# Shaping a minibinder for a DUF4864 protein

The target is a DUF4864 domain-containing protein from Alphaproteobacteria. Its binding site spans helices, loops and strands, with nonpolar side chains bordered by charged ones.

Target sequence: MKHMFRWVAVGLLMGLCATTAGAQGDPAQATVKRVIQEQLSAFAQGDKTGAYSYAAPVIQQRFSNPDIFMQMVTSGYPALISPKIVDFKDYEIRGGRVEQDVMIIASDGSAWMAHYSLQQMEDGLWRISGCWLEKLPGGFV

Starting binder: DFEDYFDEEARALLYWPPNREQLLGYIDFMSRIFPGNPSVQRRLREFREKAKGADKEEIRLLGARLLELFDEEQAKAQQ

The two are predicted to dock like this:
Amino acid sequence: MKHMFRWVAVGLLMGLCATTAGAQGDPAQATVKRVIQEQLSAFAQGDKTGAYSYAAPVIQQRFSNPDIFMQMVTSGYPALISPKIVDFKDYEIRGGRVEQDVMIIASDGSAWMAHYSLQQMEDGLWRISGCWLEKLPGGFV
Amino acid sequence: DFEDYFDEEARALLYWPPNREQLLGYIDFMSRIFPGNPSVQRRLREFREKAKGADKEEIRLLGARLLELFDEEQAKAQQ
Repeated sequence: MKHMFRWVAVGLLMGLCATTAGAQGDPAQATVKRVIQEQLSAFAQGDKTGAYSYAAPVIQQRFSNPDIFMQMVTSGYPALISPKIVDFKDYEIRGGRVEQDVMIIASDGSAWMAHYSLQQMEDGLWRISGCWLEKLPGGFV
Repeated sequence: DFEDYFDEEARALLYWPPNREQLLGYIDFMSRIFPGNPSVQRRLREFREKAKGADKEEIRLLGARLLELFDEEQAKAQQ
């Protein structure tokens, strides 16, 4: 019990720094990684219905059908379309939410950090509730 | 913690680009889905002009305002 409290405190501090919590075999992170990979595959295949199915209700309420959602992605997030490199980085787990950083080398060679947010649904499935792209310097890859 | 809460809420709401390139892409998206709406087209031109000189925080604020415009116009289209 004292060890669990100390572990929680370390997790809180590391969570503020966005480092390494639960990297070793966390089933939630493994599932979240698969969800992100599957949505990226759907984007690459032009499978807009499949891509839309991975979006959380907060996203689906705003972009009310797969066509509108896909148009938003292709216009606002072109780096997610058929990237050359997808490299999963640090993540943080907070209850039914995961923040996952993914380094992207876009098809044009530009480098990005994709900051994904995911929520766990009542049925246990994970869905993407947000993504924003931070441009990285150089694109040296 | 109050600022951390707001930052998390902003990220959770954004399938929305917080940089100039992505903001301009979303403006283009909205122009295509509301092509016959002069009021929207005028506001999108204003957003595009403001984005040219905007810093990172102004870009994020413009993104939030653009999202509000999208929500408003989508709701009107469903009436």

The 79-residue minibinder meets this site through an early loop and its first and third helices. All structures and outcomes here are computed, with none measured. Each step swaps binder residues in the working design, the best so far, and is judged against it.

## Step 1

N19->I + G25->L + F70->S is predicted to bind worse. Originally, N19 hydrogen-bonds to the target's L133 backbone, G25 grazes its S75 and G76, and F70 rests on its R62 and F63. The variant yields no reliable pose, leaving the cause unclear, and is dropped.

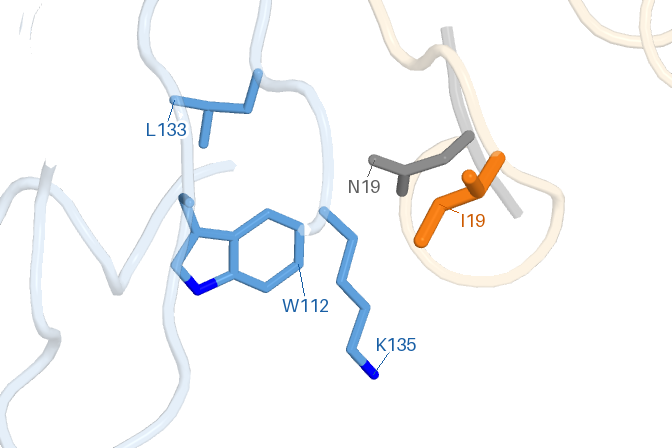
N19->I near target W112, L133 and K135, with the old side chain gray, the new one orange and target residues blue. Only one of the repeated predictions is pictured each time, with dashes for its possible hydrogen bonds; the text counts only contacts that most of the models share.

## Step 2

Y15->W + Q22->S brings a predicted gain. In the loop, W15 gives up tyrosine's hydrogen bond to target Q39, keeps its other contacts and reaches target I59, V73 and L80. The larger ring plausibly fills this nonpolar pocket better. On the first helix, S22 leaves target L133 and just brushes G76. Binder E8 also loses its salt bridge to target R97. Both swaps enter the working design, their contributions unseparated.

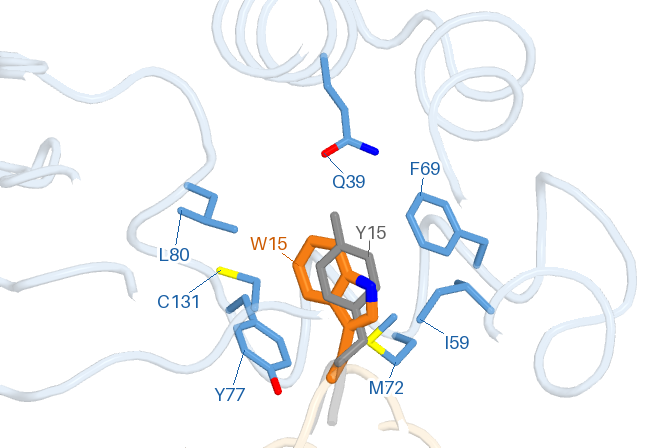
Y15->W among target Q39, I59, F69, M72, Y77, L80 and C131.

## Step 3

The predicted effect of A12->M + F29->W is negative. A12 hardly meets target S129, whereas F29 lies against target F63, I68, Q71 and M72. Either larger side chain might crowd the interface, but no dependable pose emerges to show it. Neither is kept.

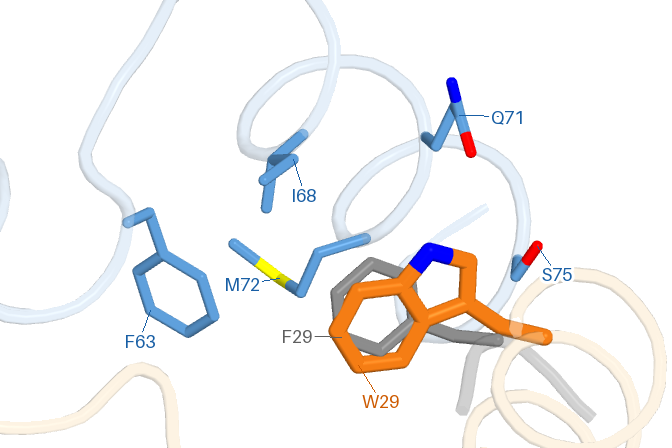
F29->W beside target F63, I68, Q71, M72 and S75.

## Step 4

A12->P + Y26->W is predicted to bind far better. On the first helix, W26 keeps target M72 and Y77, trades G76 for F63 and adds a hydrogen bond to Y77. Tryptophan's broad ring and donor nitrogen seem suited to this aromatic patch. P12 only skims target R62 but may stiffen the loop. Binder L14 now meets target S129 and G130, and binder E21 meets target W112. The pair carries forward.

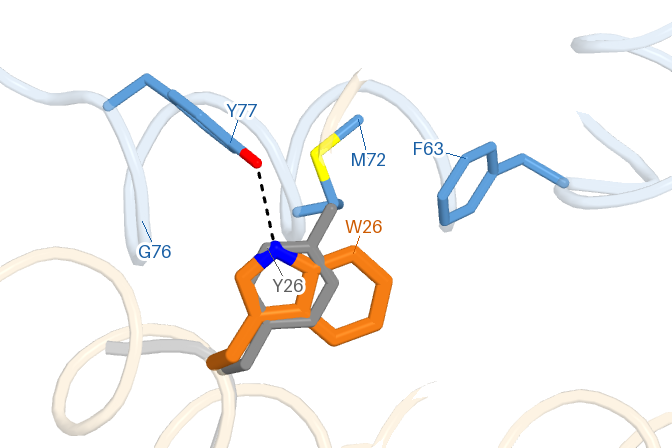
Y26->W with target F63, M72, G76 and Y77.

## Step 5

P18->A alone gives a large predicted gain. Both residues lie against target W132, so the difference appears nearby. Binder W16 gains a backbone hydrogen bond with target C131, and binder W16 and R60 both reach target W132, although binder L14 leaves target G130. Removing proline's constraint probably lets the loop settle against the target strand. A18 joins the working design.

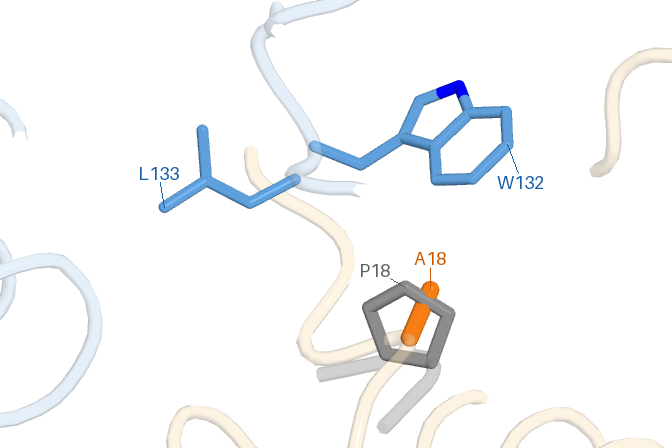
P18->A beside target W132 and L133.

## Step 6

A10->N + P35->A leaves predicted binding about the same. Neither loop position touches the target consistently, before or after, and the working design stands.

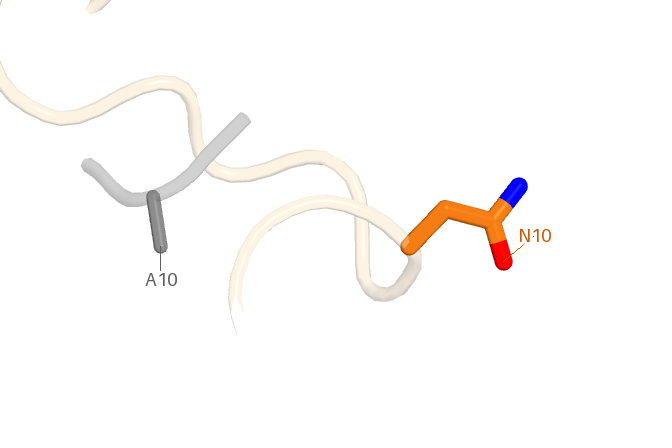
A10->N, with the old binder laid onto the new pose and no target residue close enough to draw.

## Step 7

A10->N + W16->F + Q74->I is expected to help. F16 preserves the backbone hydrogen bonds to target Y77 and C131, though it and binder R60 lose target W132. N10 stays clear of the target, and I74, like the glutamine, merely grazes target R62.

Binder E9 and R11 form new salt bridges with target R94 and E92 respectively, although R11 also approaches the like-charged R94. These pairings may explain the gain, which cannot be assigned to one swap. All three are kept.

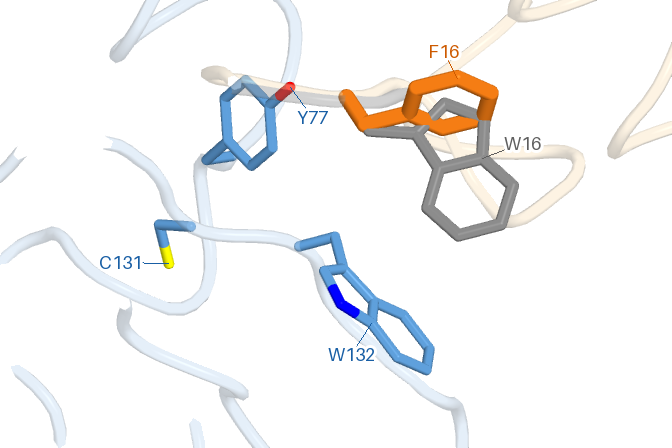
W16->F near target Y77, C131 and W132.

## Step 8

For L14->M + N19->E, the predicted effect is neutral. M14 keeps target R62 and the backbone bond with C131, exchanging V58 and I59 for F63. E19 stays on target W112, adds E134 and K135, and moves its hydrogen bond from the L133 backbone to that of K135. These look like even trades, and neither is adopted.

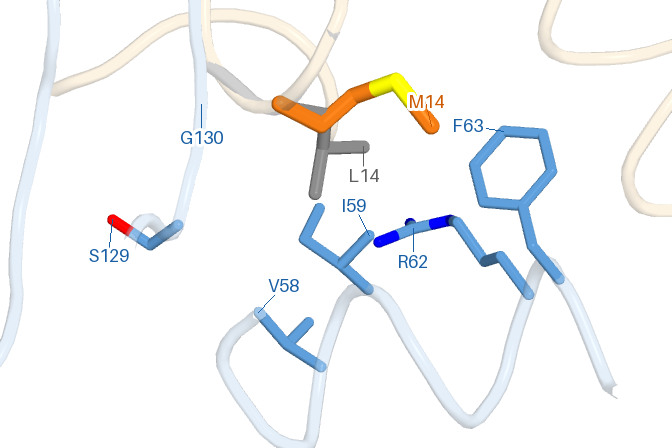
L14->M among target V58, I59, R62, F63, S129 and G130.

## Step 9

E8->Y + F70->K makes little predicted difference. Previously unengaged, position 8 now hydrogen-bonds to target R94. On the third helix, K70 keeps target F63 and replaces packing on R62 with a hydrogen bond to its backbone. An aromatic ring seems dispensable there, but the working design is unchanged.

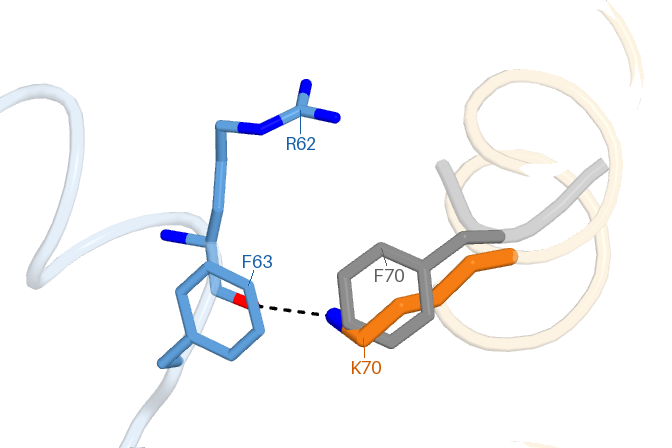
F70->K beside target R62 and F63.

## Step 10

R11->Q + E21->Q is predicted to bind about as well. Q11 loses the salt bridge with target E92 but also escapes the like charge of R94, which may compensate. Q21 stays on target W112 without the salt bridge to K135. Neither bridge appears essential, and the swaps are set aside.

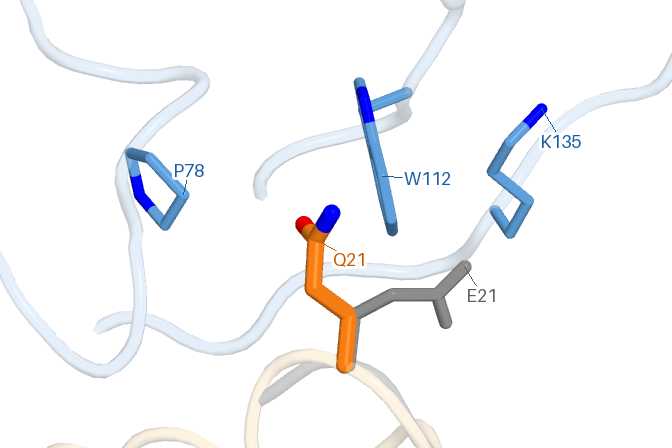
E21->Q near target P78, W112 and K135.

## Step 11

N19->I + R32->E produces no clear predicted gain or loss. I19 stays on target W112 and packs against L133 instead of bonding to its backbone. E32 gives up arginine's hydrogen bond to target S75. Neither is retained, but isoleucine's tolerance here suggests that the other swaps mattered more in step 1, albeit in a different design.

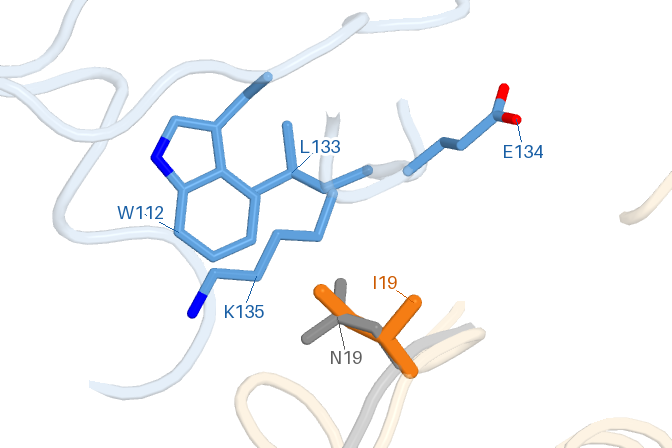
N19->I with target W112, L133, E134 and K135.

## Step 12

R11->G + L14->G is expected to hurt. G14 bonds to the backbones of target S129 and C131 but loses leucine's packing on V58, I59 and R62. G11 loses the bridge to target E92. Binder E9's salt bridge and W15's backbone bond to target Y77 also disappear, despite new packing by binder F6 and P12. Lost nonpolar contact and a looser loop are plausible causes. Both swaps are discarded.

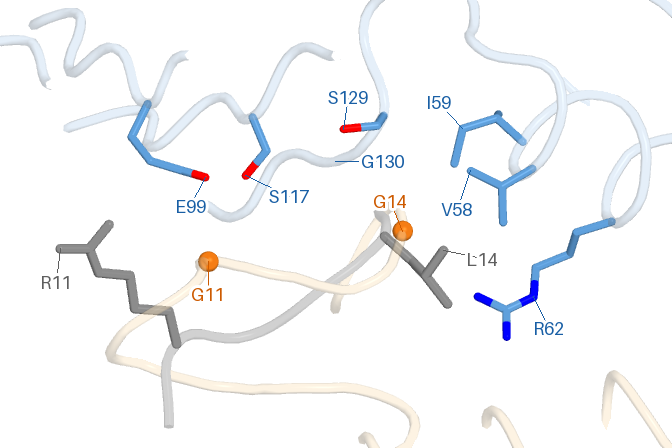
L14->G and R11->G near target V58, I59, R62, E99, S117, S129 and G130.

## Step 13

E8->W + P17->G + F29->H incurs a large predicted loss. Beforehand, E8 has no lasting contact, P17 brushes target Y77, and F29 covers target F63, I68, Q71 and M72. Glycine may slacken the loop, and polar histidine may suit that patch poorly, but the pose is too uncertain to tell. The variant is dropped.

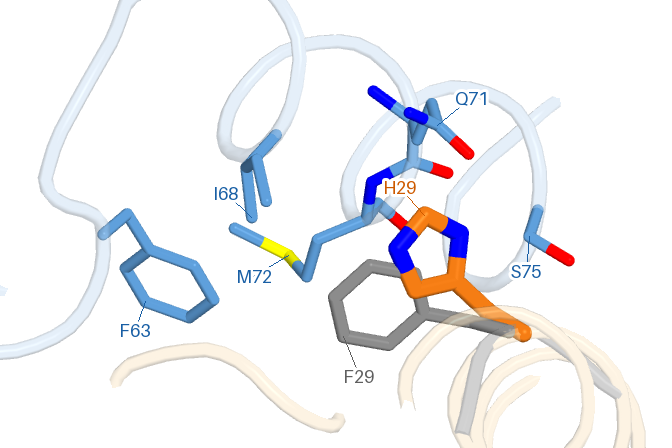
F29->H, with the variant laid onto the earlier design's pose, beside target F63, I68, Q71, M72 and S75.

## Step 14

F70->Y is predicted to neither help nor hurt. Tyrosine keeps the packing on target R62 and F63 and adds a hydrogen bond to the R62 backbone. Meanwhile, binder F16 loses its backbone bond with target C131, perhaps offsetting this. F70 stays.

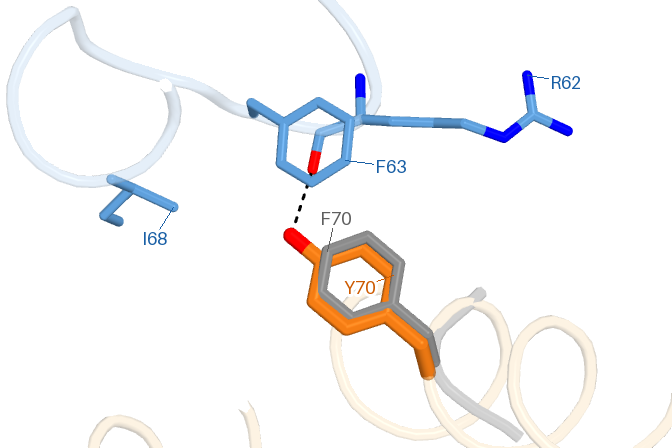
F70->Y next to target R62, F63 and I68.

## Step 15

G25->K + D28->E has a negative predicted effect. K25 presses on target S75, G76 and P78, where glycine scarcely touched, while position 28 remains unengaged. Binder I33 and D71 gain packing, but binder N19 leaves target W112, and binder S22 loses its hydrogen bond to the target's G76 backbone. Added bulk may displace the first helix. Neither swap is kept.

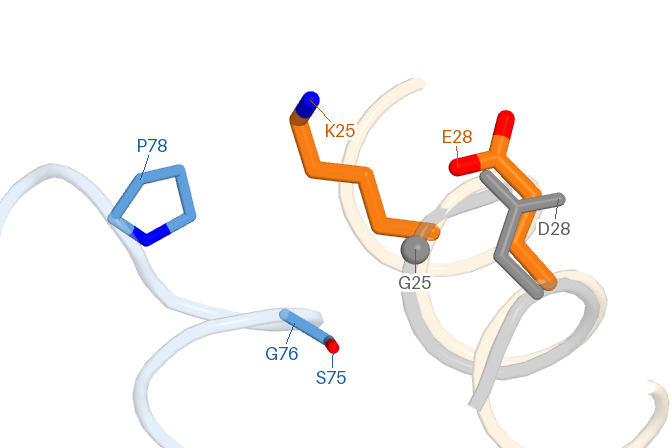
G25->K and D28->E, shown with target S75, G76 and P78.

## Step 16

S22->F is predicted to bind far worse. Serine's bond to the target's G76 backbone gives way to packing on G76, Y77, P78, W112 and L133. However, binder R11 loses target E92, W15 loses target F43, and F16 loses its backbone bond with target C131. The ring probably wedges the loop out of place, so S22 remains.

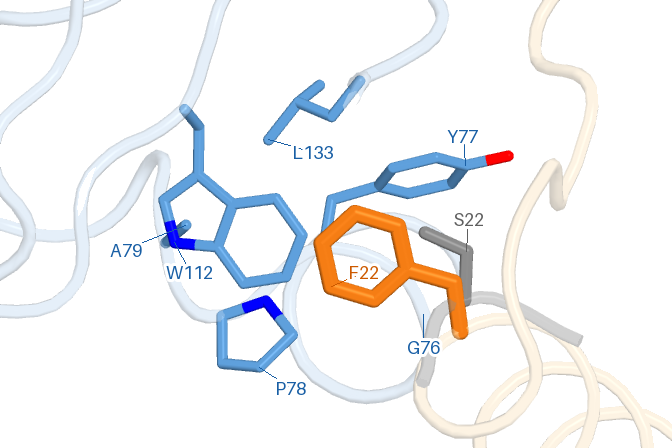
S22->F among target G76, Y77, P78, A79, W112 and L133.

## Step 17

E8->P + S22->Q is expected to hurt greatly. Position 8 stays out of contact. Q22 abandons target G76, lies against Y77 and L133, and bonds to the L133 backbone. The same loop contacts vanish as in step 16, again suggesting crowding at position 22, though proline may contribute. The variant is discarded.

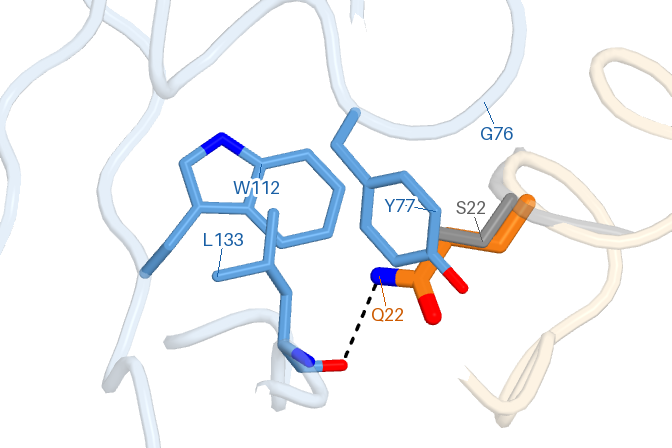
S22->Q near target G76, Y77, W112 and L133.

## What this target wants

The best design comes from step 7 and carries A10->N + A12->P + Y15->W + W16->F + P18->A + Q22->S + Y26->W + Q74->I. It has a confidently modelled interface and is predicted to bind far better than the starting binder.

Final binder: DFEDYFDEENRPLLWFPANRESLLGWIDFMSRIFPGNPSVQRRLREFREKAKGADKEEIRLLGARLLELFDEEIAKAQQ

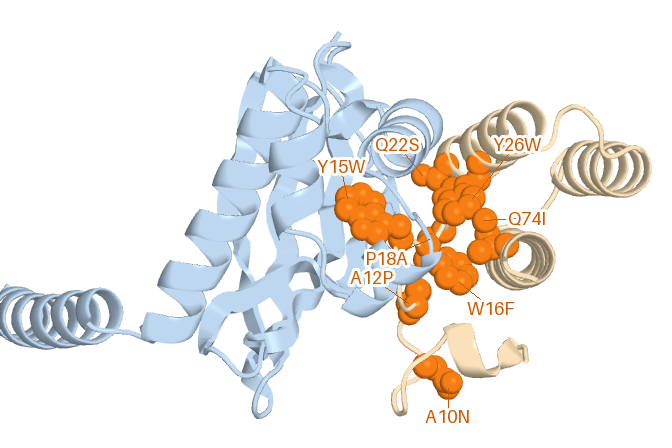
The final complex, with the target pale blue, the binder pale orange and side chains that differ from the start as orange spheres.

The predictions favor an aromatic core: binder W15 in the pocket around target F43, I59, F69 and L80, with binder W26 and F29 over target F63 and M72. They also favor a loop whose backbone pairs with target C131 at binder positions 14 and 16, with leucine or methionine at 14 and alanine rather than proline at 18. Position 22 does best with a small serine that bonds to target G76.

Binder positions 19, 21, 32 and 70 appear more forgiving, and extra hydrogen bonds at the rim bring no clear predicted gain. The clearest thing to avoid is bulk at 22. On the weaker evidence of combined swaps, the predictions also discourage enlarging G25, replacing F29 and putting glycines into the binding loop.